Antibody variants against a cupin

The target is a cupin from Pseudomonadota: MSKSLASKSFTNPDVLKEPDKTHSASVDLGVATATKLVLQPGWKWSECVKPLVGGHSCQAAHVGVVIQGSMTVAHDDGSEITVHAGDAYTFAPGHDGWVNGDIEFIGYEVTVSAKNFGAWSTANT

The starting binder is an antibody Fv: VH: QVQLVQSGAEVKKPGASVKVSCKASGYTFTKYHINWMRQAPGQGLEWMGWIDPKNGSTKYADKFQGRVTFTLDTSISTAYMELSRLRSDDTAVYYCARTSDFGNYFAYWGQGTLVTVSS VL: DVVMTQSPLSLPVTLGQPASISCRSSQSLVDIFGATTLHWYLQKPGQSPQLLIYKLSNRASGVPDRFSGSGSGTDFTLKISRVEAEDVGVYYCMQDLNLSATFGQGTKLEIK

HC and LC mark the antibody's heavy and light chains, and residues with neither label belong to the cupin. Numbering runs sequentially along each chain. All structures and binding outcomes here are computed predictions, not measurements.

The site spans strands, loops and a helical stretch. The first LC loop lies across Lys17, Pro19, Ser24 and Thr35, reaching Val49 and Val53 on the helical side and the loop residues Gln59 and Ala60. The second HC loop meets a polar patch of Asn12, Asp14 and Asp28, while the third rests against Lys17, Pro19 and Leu52.

1. HC tryptophan 50 to tyrosine shrinks a ring lying against Asp14, and LC glycine 34 to leucine enlarges a residue that grazes Val53, Cys58, Gln59 and Ala60. The pair is predicted to be severely damaging and is dropped. No reliable binding pose emerges. Leucine may not fit where glycine sits, though either mutation could be responsible.

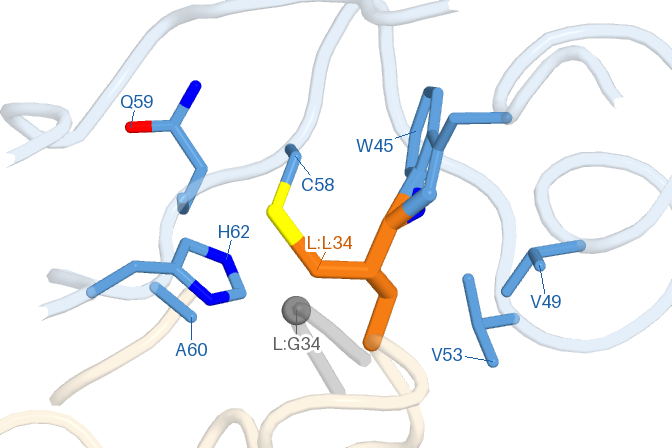
LC glycine 34 to leucine, with the old residue gray, the new one orange, and target residues including Val53, Gln59 and Ala60 blue. Each close-up shows one of several predicted models, with close polar atoms joined by dashes; the text follows the consensus of the predictions, so the two can differ.

2. This step changes LC glutamine 27 to histidine, LC isoleucine 32 to arginine and LC alanine 35 to valine. The originals respectively skim Ser113, contact Thr35 and contact Val53. A large predicted loss leaves the baseline unchanged. The antibody cannot be placed with confidence, perhaps because this closely fitted loop cannot accommodate extra charge or bulk.

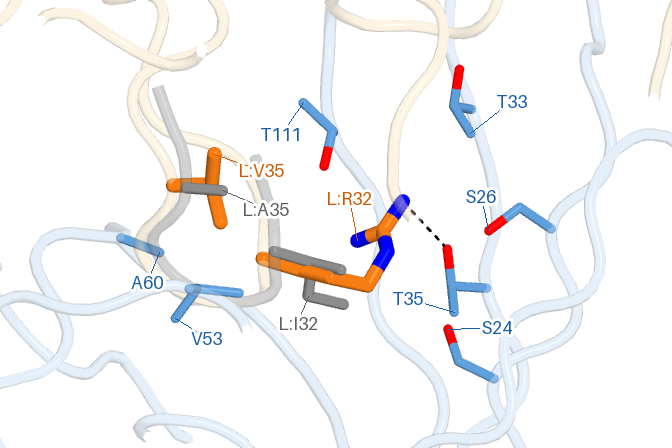
LC isoleucine 32 to arginine and LC alanine 35 to valine, near Thr35 and Val53.

3. HC asparagine 55 to glutamate replaces a hydrogen-bond partner of Asn12. Alongside it, LC phenylalanine 33 to tyrosine alters a ring nestled among Lys17, Pro19, Ser24 and Val49. Together they are predicted to be highly damaging, and neither stays. The pose is uncertain, but a buried hydroxyl or a new acid near Asp14 could be costly.

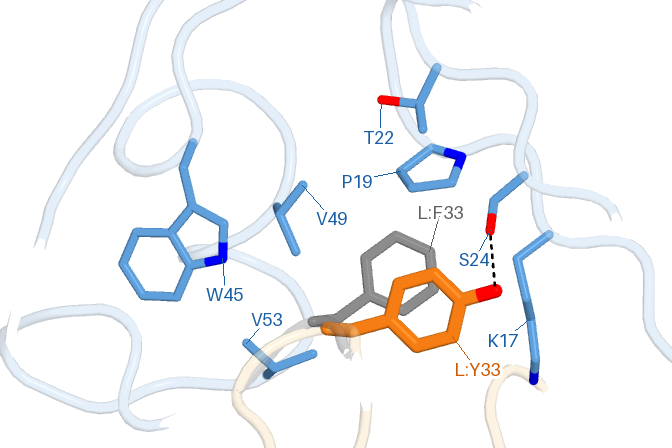
LC phenylalanine 33 to tyrosine among Lys17, Pro19, Ser24 and Val49.

4. Next come HC histidine 33 to glutamate, at the edge of Asp14 and Val15; HC phenylalanine 102 to serine, against Lys17, Pro19 and Leu52; and LC leucine 99 to methionine, against Val15 and Asp28. The set is predicted to be tolerated, with no clear change, so the baseline stands. HC Ser102 loses the ring's contacts, while LC Met99 adds Asp14, Ser26 and Val27, and HC Gln65 hydrogen-bonds to the Met1 backbone. These effects may cancel.

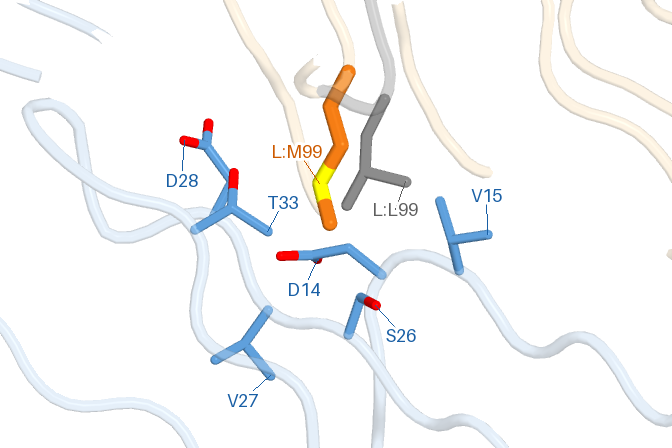
LC leucine 99 to methionine beside Val15, Ser26, Val27 and Asp28.

5. HC aspartate 52 to asparagine changes a residue with no lasting contact. HC phenylalanine 102 to isoleucine and LC phenylalanine 33 to methionine remove both rings touching Lys17 and Pro19. The result is a large predicted gain and a new baseline. HC Asn52 brushes Pro13 and Asp14, and HC Ser57 hydrogen-bonds to Asp14, although HC Asn55 releases Asn12. LC Met33 meets Thr22, Ser24 and Val49, while HC Ile102 finds no steady partner. Removing a negative charge near Asp14 plausibly helps, but that mutation is not tested alone.

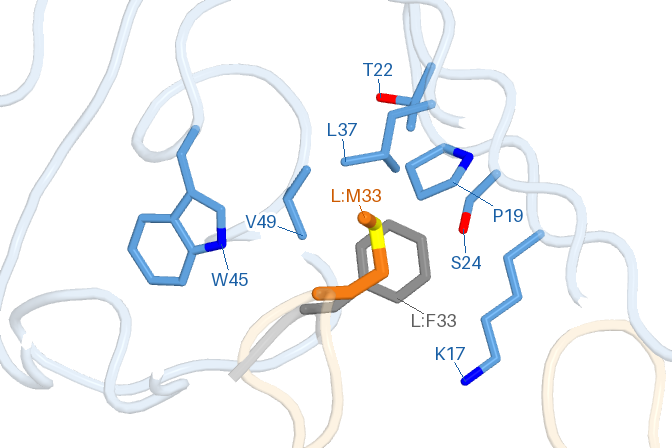
LC phenylalanine 33 to methionine near Thr22, Ser24 and Val49.

6. LC valine 30 to isoleucine enlarges a residue against Gln59 and Ala60, and LC methionine 33 to phenylalanine replaces the side chain meeting Thr22, Ser24 and Val49. This is predicted to be advantageous, and both are kept. LC Ile30 holds the same partners, and the ring regains Lys17 and Pro19, probably filling that space better. HC Asn52 and HC Asn55 gain hydrogen bonds to the Asp14 and Pro13 backbones, while LC Asp31 loses its salt bridge to Lys17.

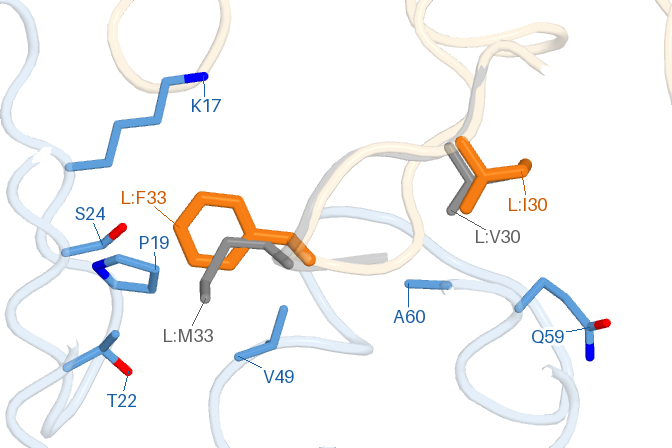
LC methionine 33 to phenylalanine and LC valine 30 to isoleucine, with Lys17, Pro19, Gln59 and Ala60.

7. HC isoleucine 102 to leucine reshapes a side chain now on Pro19 and Leu52, while LC aspartate 31 to leucine replaces an acid lightly touching Ala60. The predicted loss is large, and the baseline holds. No dependable pose remains. The aspartate may matter for loop shape or charge balance despite its slight contact.

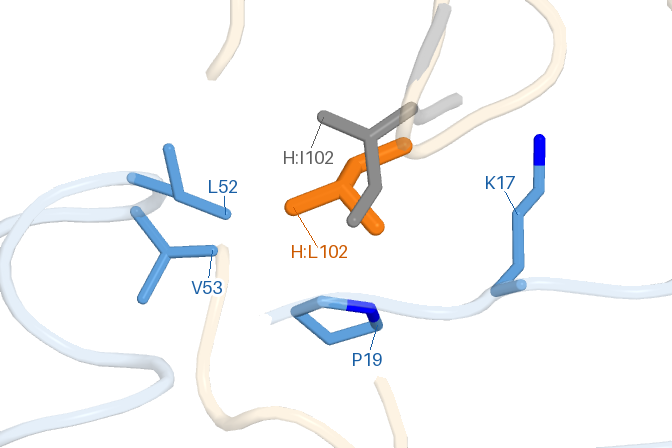
HC isoleucine 102 to leucine near Pro19 and Leu52.

8. HC asparagine 52 to threonine swaps the residue bonded to the Asp14 backbone, and LC asparagine 98 to proline alters one skimming Thr33, Thr111 and Ser113. The combination is predicted to be very damaging and is set aside. HC Thr52 loses the hydrogen bond, LC Pro98 makes no stable contact, and packing thins at Asp28 and Thr33. Threonine may be too short, and proline may distort its loop.

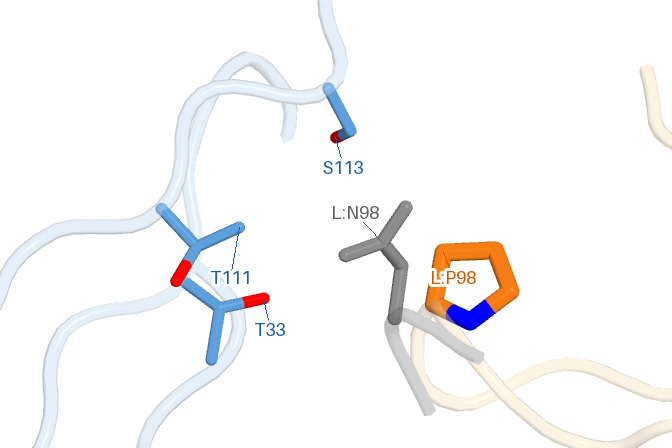
LC asparagine 98 to proline near Thr33, Thr111 and Ser113.

9. LC aspartate 31 to leucine, beside Ala60, returns with LC isoleucine 32 to leucine, at a position touching Thr35, Leu37 and Glu109. A steep predicted loss rules the pair out, and the pose is unresolved. Sharing LC Leu31 with step 7 makes that residue a suspect, though altered branching next door could also hurt.

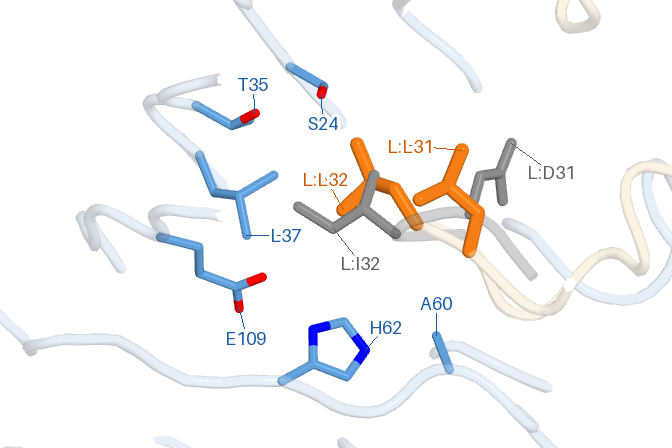
LC isoleucine 32 to leucine and LC aspartate 31 to leucine, with Thr35, Leu37, Ala60 and Glu109.

10. HC asparagine 52 to serine and HC isoleucine 102 to serine shorten the partners of Asp14 and of Pro19 and Leu52. LC serine 100 to glutamine changes a residue without regular contact. The trio is predicted to be damaging and is not kept. None of the new residues engages the cupin steadily, and LC Lys55 loses a hydrogen bond to the Leu52 backbone. The serines probably lack reach.

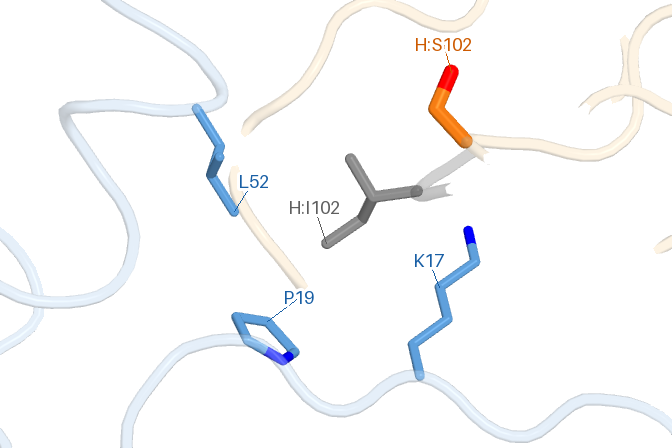
HC isoleucine 102 to serine near Lys17, Pro19 and Leu52.

11. HC serine 57 to tyrosine enlarges a hydrogen-bond partner of Asp14, and LC phenylalanine 33 to asparagine replaces the ring between Pro19 and Val49. A heavy predicted loss follows, so the baseline stays. With no trustworthy pose, crowding at Asp14 and lost nonpolar packing are only plausible explanations.

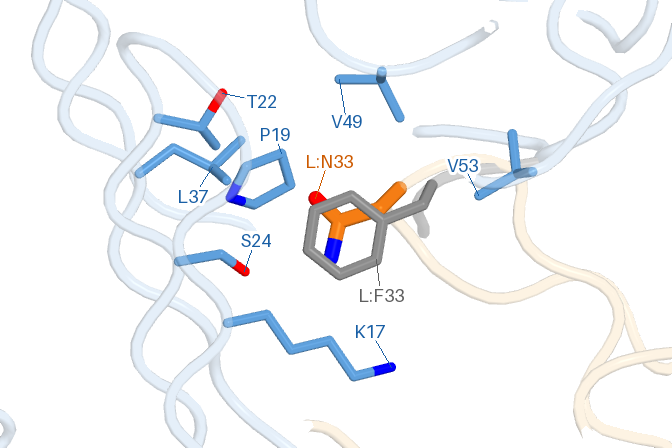
LC phenylalanine 33 to asparagine among Lys17, Pro19, Ser24 and Val49.

12. LC isoleucine 30 to phenylalanine changes the residue against Gln59 and Ala60, and LC aspartate 31 to glycine trims its neighbor, which grazes Ala60. Predicted to be strongly damaging, the pair is discarded. LC Phe30 retains only Gln59, LC Gly31 still grazes Ala60, and LC Ile32 loses Leu37 and Glu109. Added bulk or flexibility may shift the loop.

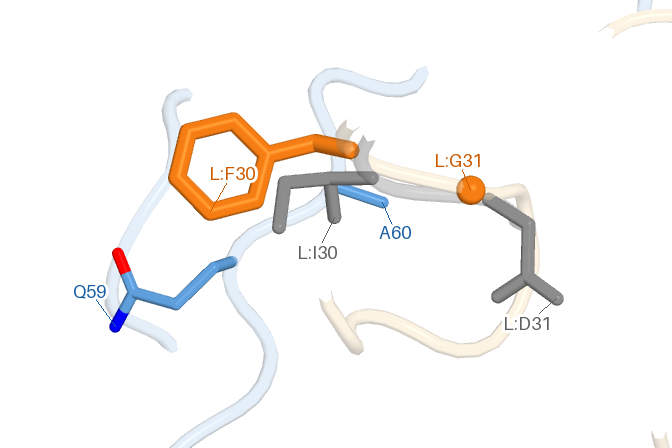
LC isoleucine 30 to phenylalanine and LC aspartate 31 to glycine, beside Gln59 and Ala60.

13. LC phenylalanine 33 to proline replaces a residue that both contacts Pro19 and Val49 and makes a backbone hydrogen bond with Trp45. LC leucine 99 to valine shortens one on Val15, Asp28 and Thr33. The predicted loss is large, and neither is retained. No convincing pose forms. Proline lacks both the aromatic ring and a backbone NH, which could unseat the loop, and valine may fall short.

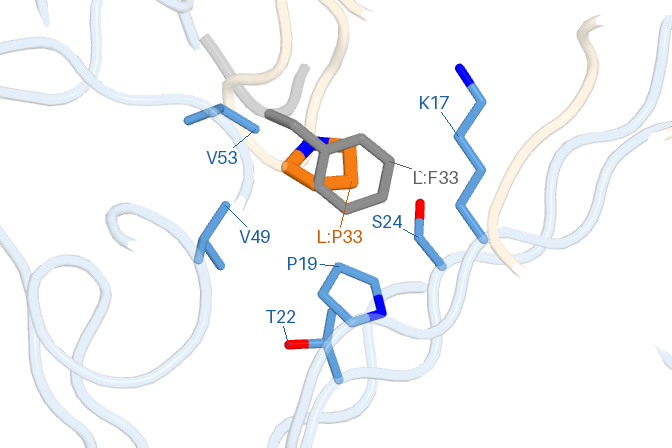
LC phenylalanine 33 to proline near Pro19, Ser24 and Val49.

14. HC serine 100 to glycine alters a residue with no consistent contact, and HC isoleucine 102 to phenylalanine changes the one on Pro19 and Leu52. The pair is predicted to be advantageous and becomes the baseline. The ring also reaches Lys17 and Val53, and HC Asn104 gains a hydrogen bond to Lys17. Broader packing probably contributes, while the glycine, still without a partner, may help the loop settle.

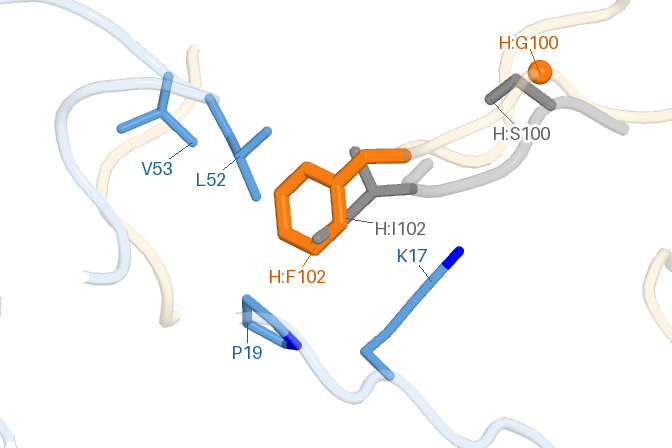
HC isoleucine 102 to phenylalanine and HC serine 100 to glycine, with Lys17, Pro19, Leu52 and Val53.

15. HC histidine 33 to isoleucine and HC asparagine 52 to phenylalanine replace two residues now hydrogen-bonded to the Asp14 backbone, the histidine also resting on Val15. They bring a large predicted loss and are dropped. Both replacements merely brush the cupin, and HC Asn104 releases Lys17. Nonpolar side chains cannot supply those backbone bonds, which likely explains much of the cost.

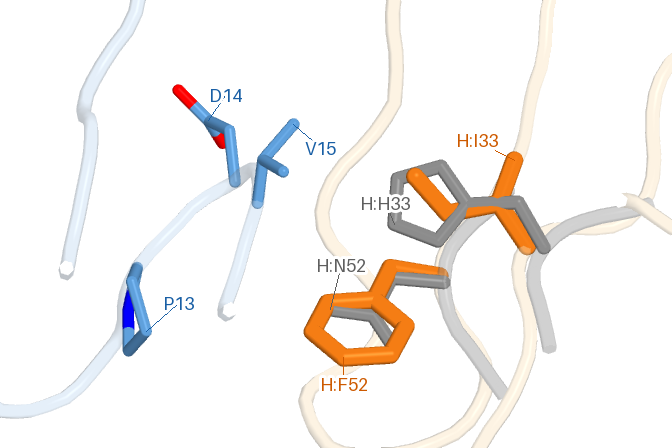
HC asparagine 52 to phenylalanine and HC histidine 33 to isoleucine, near Pro13, Asp14 and Val15.

The best design comes from step 14, a large predicted gain over the start: VH: QVQLVQSGAEVKKPGASVKVSCKASGYTFTKYHINWMRQAPGQGLEWMGWINPKNGSTKYADKFQGRVTFTLDTSISTAYMELSRLRSDDTAVYYCARTGDFGNYFAYWGQGTLVTVSS VL: DVVMTQSPLSLPVTLGQPASISCRSSQSLIDIFGATTLHWYLQKPGQSPQLLIYKLSNRASGVPDRFSGSGSGTDFTLKISRVEAEDVGVYYCMQDLNLSATFGQGTKLEIK

It differs from the start by HC Asn52, HC Gly100 and LC Ile30.

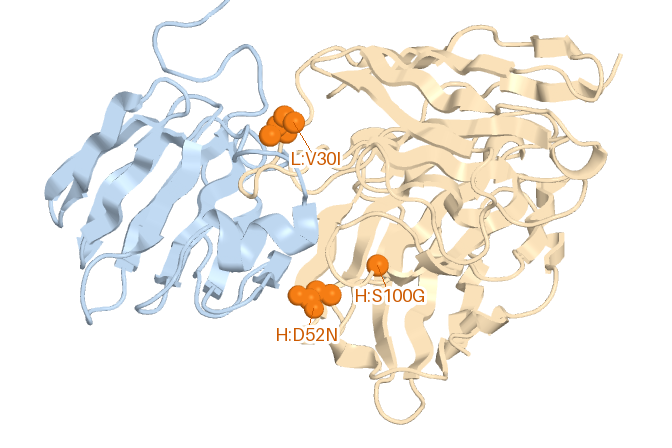
The final complex, with the cupin pale blue, the antibody pale orange and side chains that differ from the start as orange spheres.

Around the cupin's Asn12, Pro13 and Asp14, the predictions favor neutral hydrogen-bonding side chains: HC His33, HC Asn52, HC Asn55 and HC Ser57. HC Trp50 covers Asp14, HC Lys59 forms a salt bridge with Asp28, and LC Leu99 spans Val15, Asp28 and Thr33.

Between Pro19 and the helical stretch, they favor two aromatic rings, LC Phe33 and HC Phe102, although step 5 shows that other changes can outweigh their removal. Branched nonpolar side chains suit LC 30, against Gln59 and Ala60, and LC 32, against Thr35 and Leu37.

Because every step combines mutations, the cautions are tentative. The predictions argue against acidic, short or bulky residues at HC 52, polar residues or proline at LC 33, replacing LC Asp31, and crowding the first LC loop with much larger side chains.